# Sequence determinants of a minibinder interface on an archaeal reverse transcriptase-like protein

The target was a reverse transcriptase-like protein from Archaea, of which the chain used here may be a single domain. The binder was an 81-residue minibinder, altered by one small set of replacements at a time. Each design was compared with the best one so far, called the template. Structures and changes in binding alike were computed by a model that scores predicted interfaces; nothing was measured.

Target sequence: MDLVIYTDGASRNNPGNAAIGYLITNGKKELERGGEYLGVATNNQAEYRALIKALKEARKYNPNKITCYSDSNLMVNQLKGDWKVKEPQLKDLHSNIKELEKKFEKVHYKHVKRDNPGIQKCDKQANEVLDLHTKSI

Starting binder sequence: MKKKYAIIRVEPKKGEVIFPAKKYRTKEEAKEYVKEKAPYKGFPIVKPEIVSTKDSWVLHLKDDNGDEVLYFVINLEALLQ

Structure prediction before any mutation:
Amino acid sequence: MDLVIYTDGASRNNPGNAAIGYLITNGKKELERGGEYLGVATNNQAEYRALIKALKEARKYNPNKITCYSDSNLMVNQLKGDWKVKEPQLKDLHSNIKELEKKFEKVHYKHVKRDNPGIQKCDKQANEVLDLHTKSI
Amino acid sequence: MKKKYAIIRVEPKKGEVIFPAKKYRTKEEAKEYVKEKAPYKGFPIVKPEIVSTKDSWVLHLKDDNGDEVLYFVINLEALLQ
């Protein structure tokens, strides 16, 4: 099957308390969505970690092709090879994604605006996790 | 139209499983109950993770000591398929 994946990373001060959200679909219906608290991270780190989480979870569906949507123009262009990755922490995260790609036949990255409905669902998941973390403190 | 969603609470280290008799009509009702109650039951929530599918929603709570609690919201009719 082919998957369509949306991811979003959120940080509440950049750096600050961060979380991720993801949505995995088969293009017709939702298969799974999730969120995870990251600790302290930057927005760019959270965006990368959201995609790492989503690709790891995608493995159980045995996909042929994965299309990943993100509102991070930086990350999308870095993953496509159009822009260099200079920050050491982002280099490590970028390398992790390149290793994860090897588990799949085809992975494509596309940029979408933040108001995309799939991205908004991921944002809601990330904020739900951040709210739960804040309540527990 | 039945109340088909259940909540199950698991504390693995204590071997504790709680399966309340109350059932819910929608996943959203059960989820909101868990989210309202979970942070206030004396368990520090430092690292929440949520995973949701069509028939389930799972909140996994971990602290720095390796203690954990899981809350499962499960469609009971789906289990019988």

The site poses a mixed chemical problem. An exposed target strand, L31 to Y37, offers backbone hydrogen bonds but carries charges of both signs (E32, R33, E36). Beside it, helical residues V129 and L132 form a small greasy patch ringed by K53, K60, K124, E128 and K135. A binder must cover the patch, pair with the strand and match the charges around both.

## 1. Positions 49 and 52

The replacements were E to P at position 49 and S to V at position 52, both on binder strand 3. E49 formed a salt bridge with the target's K53 but sat near its like-charged E36; S52 made a backbone hydrogen bond with the target's R33. Predicted binding strength for the double variant was far lower than for the template, which was kept. The modelled complex was too uncertain to assign new contacts. Proline cannot donate a backbone hydrogen bond and removes the charge facing K53, a likely but unisolated cause.

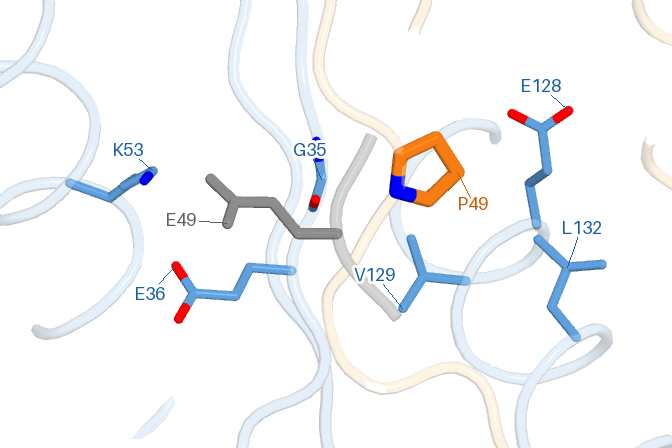
Close-up of E to P at position 49, the variant laid onto the earlier design's pose, with the old side chain gray, the new one orange and target residues G35, E36, K53, E128, V129 and L132 blue. These views use one predicted model apiece and draw its polar contacts as dashes; the description keeps to bonds found in a majority of the models.

## 2. Positions 45 and 49

The replacements were I to F at position 45 and E to T at position 49. I45, in a loop, touched the target's S136 and held a backbone hydrogen bond to it; E49 had the contacts described above. In terms of binding the target, the pair presumably left the binder on par with the template, which was retained. F45 kept the backbone bond, while T49 rested against the target's E36 without the salt bridge to K53. Losing that attraction may have been offset by removing the repulsion from E36.

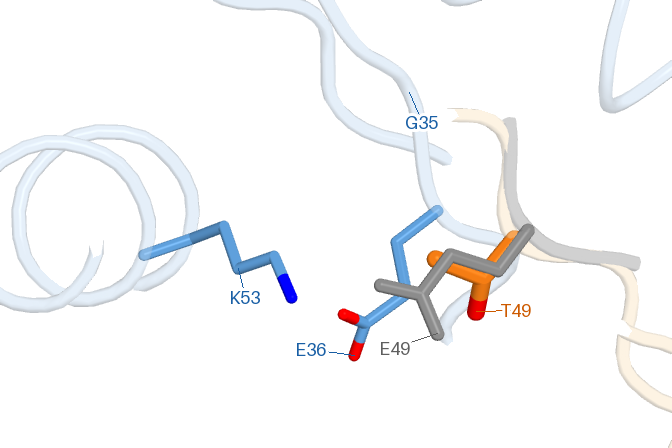
Close-up of E to T at position 49, with target residues G35, E36 and K53.

## 3. Positions 40, 46 and 59

The replacements were Y to K at position 40, V to G at position 46 and L to K at position 59. Y40 had no lasting target contact, V46 made a backbone hydrogen bond to the target's H133, and L59 lay against the target's L132. The predicted outcome for engagement of the target was a large loss, and the template stood. No dependable arrangement emerged from which to read contacts. Lysine at position 59 would set a charge beside a leucine, a plausible contributor among three changes.

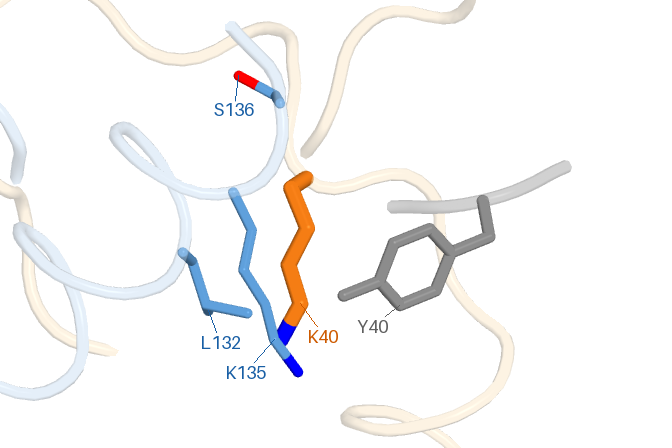
Close-up of Y to K at position 40, the variant laid onto the earlier design's pose, with target residues L132, K135 and S136.

## 4. Positions 35, 36 and 47

The replacements were K to R at position 35, E to Q at position 36 and K to E at position 47. On helix 1, K35 bridged to the target's E128 and touched L132, while E36 made only a marginal contact with K135. K47, on strand 3, grazed the target's Y37. Annotated in brief, the triple variant was probably a much worse binder, and the template was unchanged. Its predicted placement was unreliable. Q36 gave up a negative charge near K135, which may have hurt, but the three effects cannot be separated.

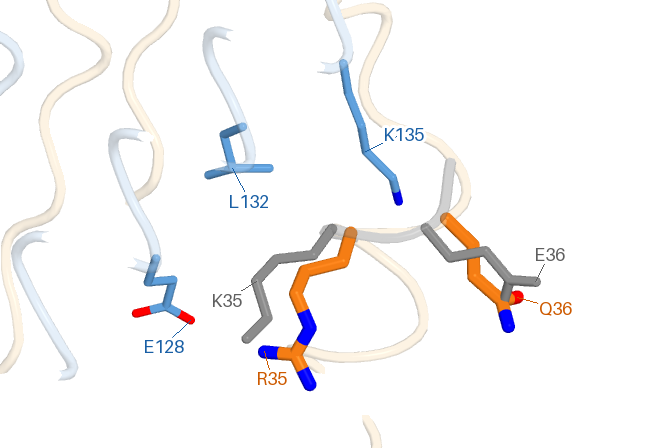
Close-up of K to R at position 35 and E to Q at position 36, the variant laid onto the earlier design's pose, with target residues E128, L132 and K135.

## 5. Positions 49 and 52

The replacements were E to T at position 49, seen before in other company, and S to K at position 52. E49 faced the target's K53 and E36; S52 held its backbone bond with R33. With this pair, the predicted affinity of the binder for the target fell, and the template was kept. T49 again touched E36. K52 preserved the backbone bond but leaned on R33, bringing two positive charges together, a likely reason for the loss.

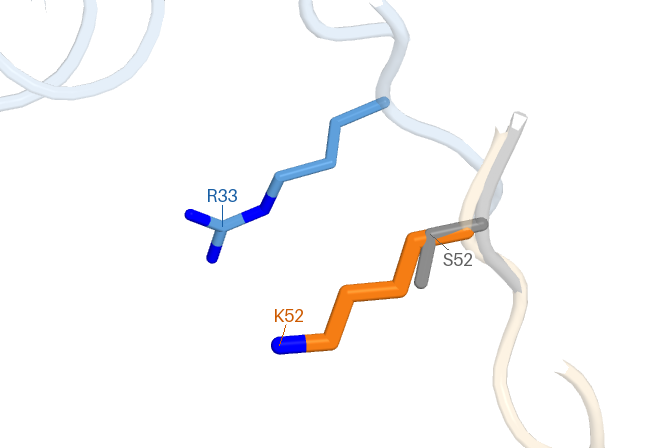
Close-up of S to K at position 52, with target residue R33.

## 6. Positions 36 and 46

The replacements were E to I at position 36 and V to Q at position 46. E36 lay at the margin of the target's K135, and V46 offered its backbone to H133. Within the binder, the paired change was predicted to decrease affinity for the target greatly, so the template remained. The new contacts could not be read with any confidence. Isoleucine, like the glutamine tried earlier, lacks the negative charge that suits K135; how much Q46 contributed is unknown.

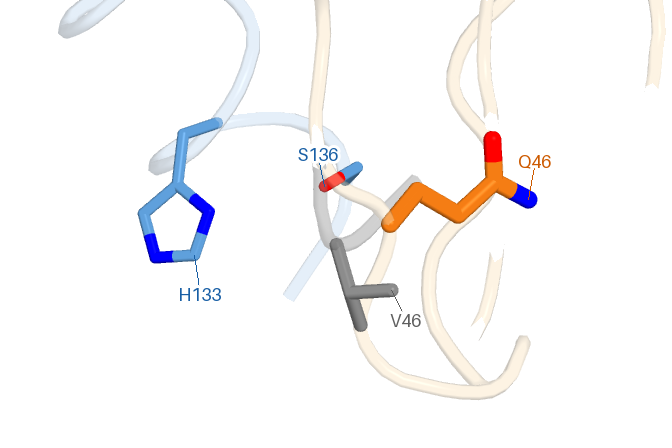
Close-up of V to Q at position 46, with target residues H133 and S136.

## 7. Positions 36 and 46

The replacements were E to Y at position 36 and V to E at position 46, so the old contacts were again the slight one with the target's K135 and the backbone bond to H133. Binding strength for this variant was predicted to be far lower than for the template, which stayed in place. The model gave no trustworthy new interface. Y36 also removed the negative charge near K135, consistent with the earlier designs, though E46 may share the blame.

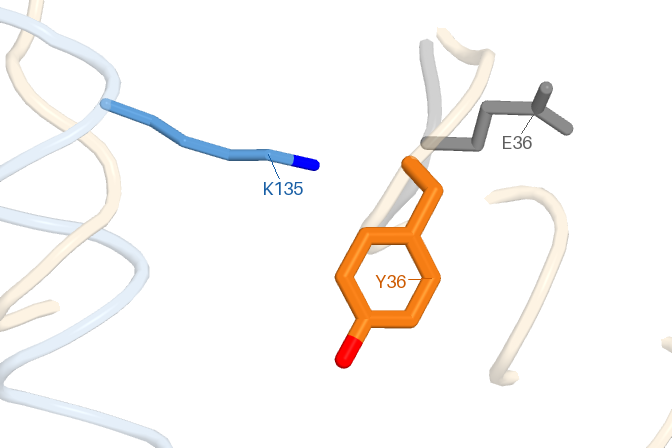
Close-up of E to Y at position 36, the variant laid onto the earlier design's pose, with target residue K135.

## 8. Positions 39, 45 and 50

The replacements were P to W at position 39, I to H at position 45 and I to N at position 50. P39 touched the target's K135 and I45 touched S136. I50 lay against E128 and V129 while its backbone paired with G35. In terms of binding the target, the trio presumably made the binder far inferior to the template, which was retained. The predicted pose was too uncertain to interpret closely. Polar asparagine is a poor match for V129, one likely cause among three changes.

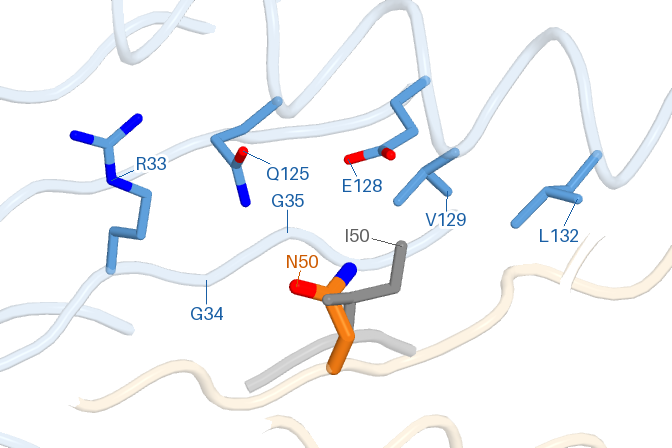
Close-up of I to N at position 50, the variant laid onto the earlier design's pose, with target residues R33, G34, G35, Q125, E128, V129 and L132.

## 9. Positions 48 and 53

The replacements were P to A at position 48 and T to K at position 53. P48 touched the target's Y37, V129, L132 and H133 and shared a backbone hydrogen bond with Y37; T53 only grazed L31. The predicted outcome for engagement of the target was an improvement, and this design became the new template. A48 kept the backbone bond but lost the side-chain contacts. K53 reached the target's E32, an attraction between opposite charges that may have helped despite nearby K60. The pair was not tested apart.

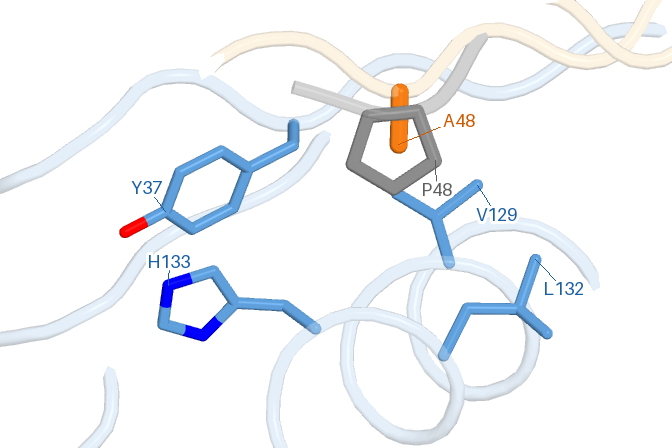
Close-up of P to A at position 48, with target residues Y37, V129, L132 and H133.

## 10. Positions 38 and 61

The replacements were A to Y at position 38 and L to F at position 61, neither old residue having a steady target contact. Annotated in brief, the double variant was probably a worse binder, and the template was kept. Neither new aromatic ring touched the target. Elsewhere, I45 lost its backbone bond to the target's S136, while G42 gained one and L59 gained contact with L132. These mixed shifts do not explain the result.

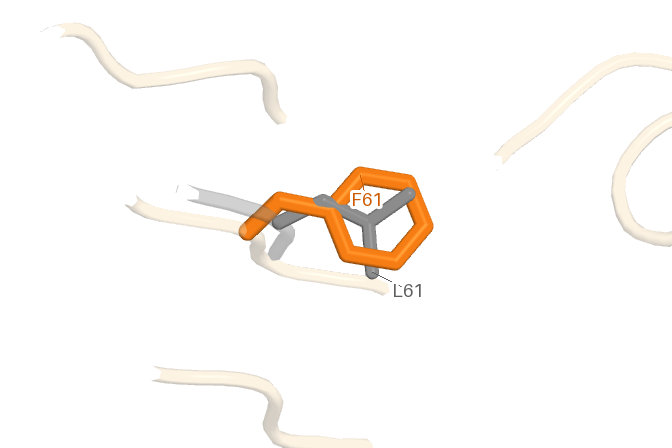
Close-up of L to F at position 61, with no target residue close enough to be drawn.

## 11. Positions 38, 41 and 49

The replacements were A to V at position 38, K to P at position 41 and E to S at position 49. A38 and K41 lacked steady target contacts, whereas E49 bridged to the target's K53 near like-charged E36. With the trio, predicted affinity for the target stayed where it was, and so did the template. V38 grazed L132 and K135, P41 touched nothing steadily, and S49 rested on E36. As with threonine, losing the bridge and losing the repulsion may have balanced.

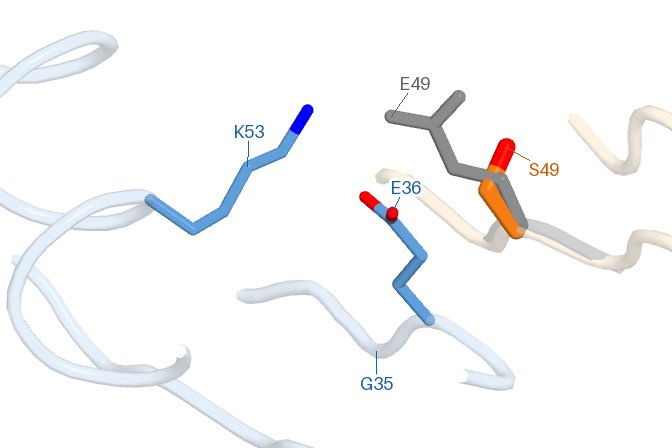
Close-up of E to S at position 49, with target residues G35, E36 and K53.

## 12. Positions 48, 51 and 59

The replacements were A to G at position 48, V to I at position 51 and L to F at position 59. A48 paired through its backbone with the target's Y37, V51 touched E32, and L59 lay at the edge of L132. Within the binder, the triple change was predicted to decrease affinity for the target greatly, and the template was not altered. No reliable contacts could be assigned. All three changes altered side-chain size, but nothing shows which mattered.

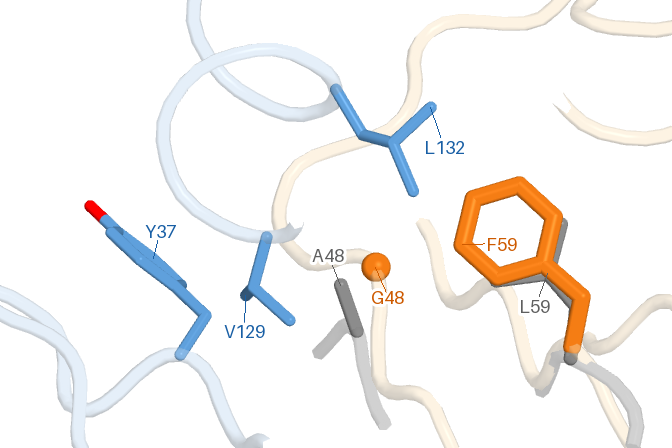
Close-up of A to G at position 48 and L to F at position 59, the variant laid onto the earlier design's pose, with target residues Y37, V129 and L132.

## 13. Positions 25, 35 and 38

The replacements were R to K at position 25, K to L at position 35 and A to V at position 38. Only K35 had steady target contact, a salt bridge with E128. Predicted binding strength for the variant was higher than for the template, and it was carried forward as the new one. L35 lay against the target's L132, a sound match of greasy side chains, while the binder's K31 took up the bridge to E128. That exchange probably helped, although the three replacements came together.

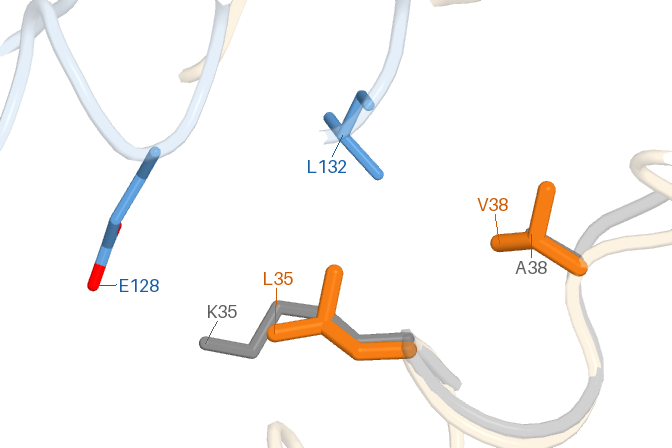
Close-up of K to L at position 35 and A to V at position 38, with target residues E128 and L132.

## 14. Positions 48 and 61

The replacements were A to F at position 48 and L to I at position 61. A48 had its backbone bond with the target's Y37, and L61 only grazed L132. In terms of binding the target, the pair presumably made the binder far inferior to the template, which was retained. F48 kept the bond and touched L132 and H133, but Y40 and I45 lost contact with L132, and I45 lost its backbone bond to S136. The bulk of phenylalanine may have displaced them.

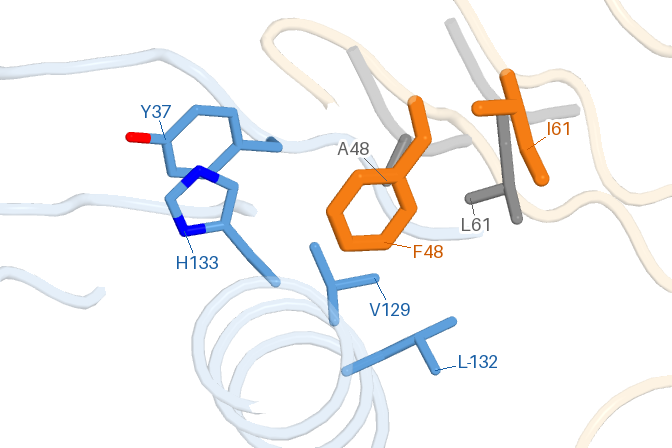
Close-up of A to F at position 48 and L to I at position 61, with target residues Y37, V129, L132 and H133.

## 15. Positions 46 and 61

The replacements were V to L at position 46 and L to Y at position 61. V46 now only grazed the target's Y37, and L61 grazed L132. The predicted outcome for engagement of the target was a large loss, leaving the template in place. L46 still grazed Y37, but Y61 had no steady contact. V38 and L59 gained contact with L132, while Y40 lost L132 and S136 and V51 lost E32. The contacts do not show which replacement was responsible.

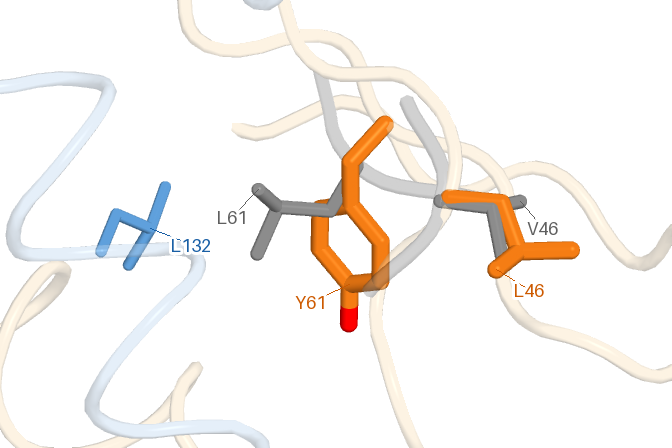
Close-up of V to L at position 46 and L to Y at position 61, with target residue L132.

## 16. Positions 35, 46 and 51

The replacements were L to K at position 35, V to H at position 46 and V to A at position 51. L35 lay against the target's L132, V46 grazed Y37, and V51 touched E32. Annotated in brief, the triple variant was probably a much worse binder, and the template was kept. K35 regained the bridge to E128, but K31 lost its own and I45 left L132. Trading greasy contact for a charge already supplied by K31 may have cost binding; the other changes remain possible causes.

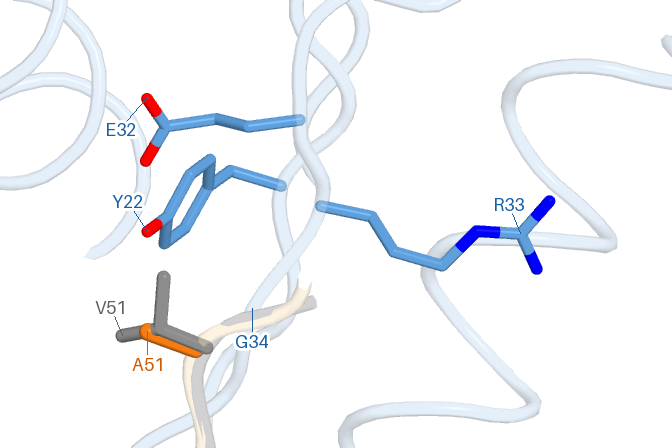
Close-up of V to A at position 51, with target residues Y22, E32, R33 and G34.

## 17. Positions 61 and 67

The replacements were L to I at position 61 and D to E at position 67. L61 grazed the target's L132, and D67 had no steady contact. With this pair, the predicted affinity of the binder for the target rose, and the design became the template. I61 still only grazed L132, and E67 touched nothing steadily. Nearby, L59 gained contact with L132 and L35 a backbone hydrogen bond to K135, while Y40 lost K135 and V51 lost E32. The direct contacts do not explain the gain.

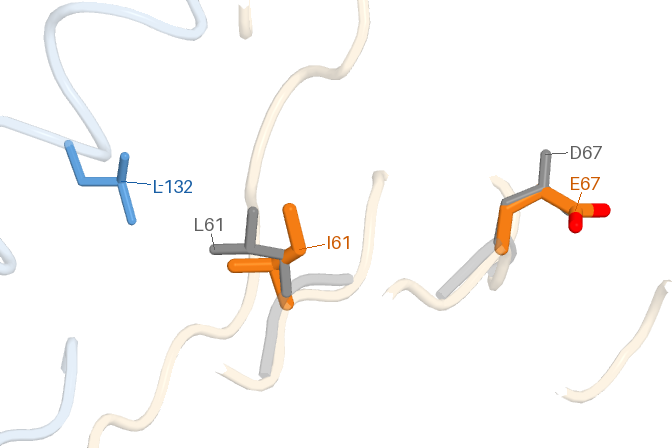
Close-up of L to I at position 61 and D to E at position 67, with target residue L132.

## Final design and what the target wants

The last template was the best design overall, predicted to bind far better than the starting binder. It carried seven replacements: K25, L35, V38, A48, K53, I61 and E67.

Final binder sequence: MKKKYAIIRVEPKKGEVIFPAKKYKTKEEAKEYVLEKVPYKGFPIVKAEIVSKKDSWVLHIKDDNGEEVLYFVINLEALLQ

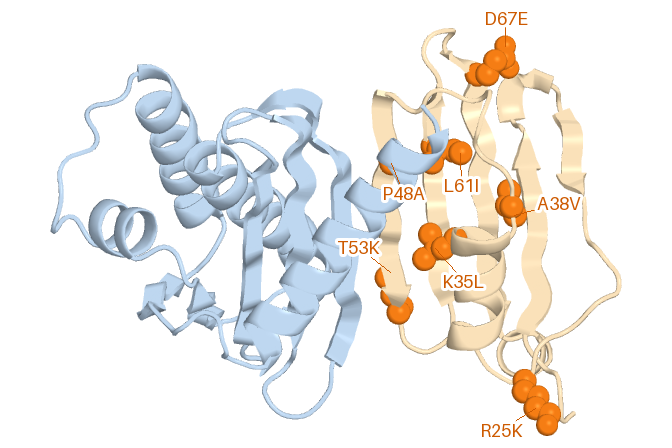
The whole final complex, target pale blue and binder pale orange, with side chains that differ from the start as orange spheres.

The predictions favored greasy side chains over the target's V129 and L132, supplied by L35, I45, I50 and L59, with Y40 alongside. Charged or polar replacements at 35, 50 and 59 appeared only in losing designs, though always in company. Around this patch, charges needed to match: K31 with the target's E128, E36 with K135, and K53 with E32. Every replacement that removed the charge of E36 fell in a much weaker design, again never alone.

Along strand 3, backbone pairing with the target's R33, G35 and Y37 carried much of the interface. Alanine was the best residue tried at position 48; glycine and phenylalanine there both accompanied large losses. Serine at 52 was preferable to valine or lysine, and valine at 46 survived every challenge, for reasons the contacts leave unclear. Position 49 was more forgiving: threonine and serine each appeared in a design level with its template, whereas proline did not.

What the predictions advise against is positive charge beside R33, proline at position 49, and bulk at position 48. Because replacements were always made in groups, these remain leads to test singly, not settled rules.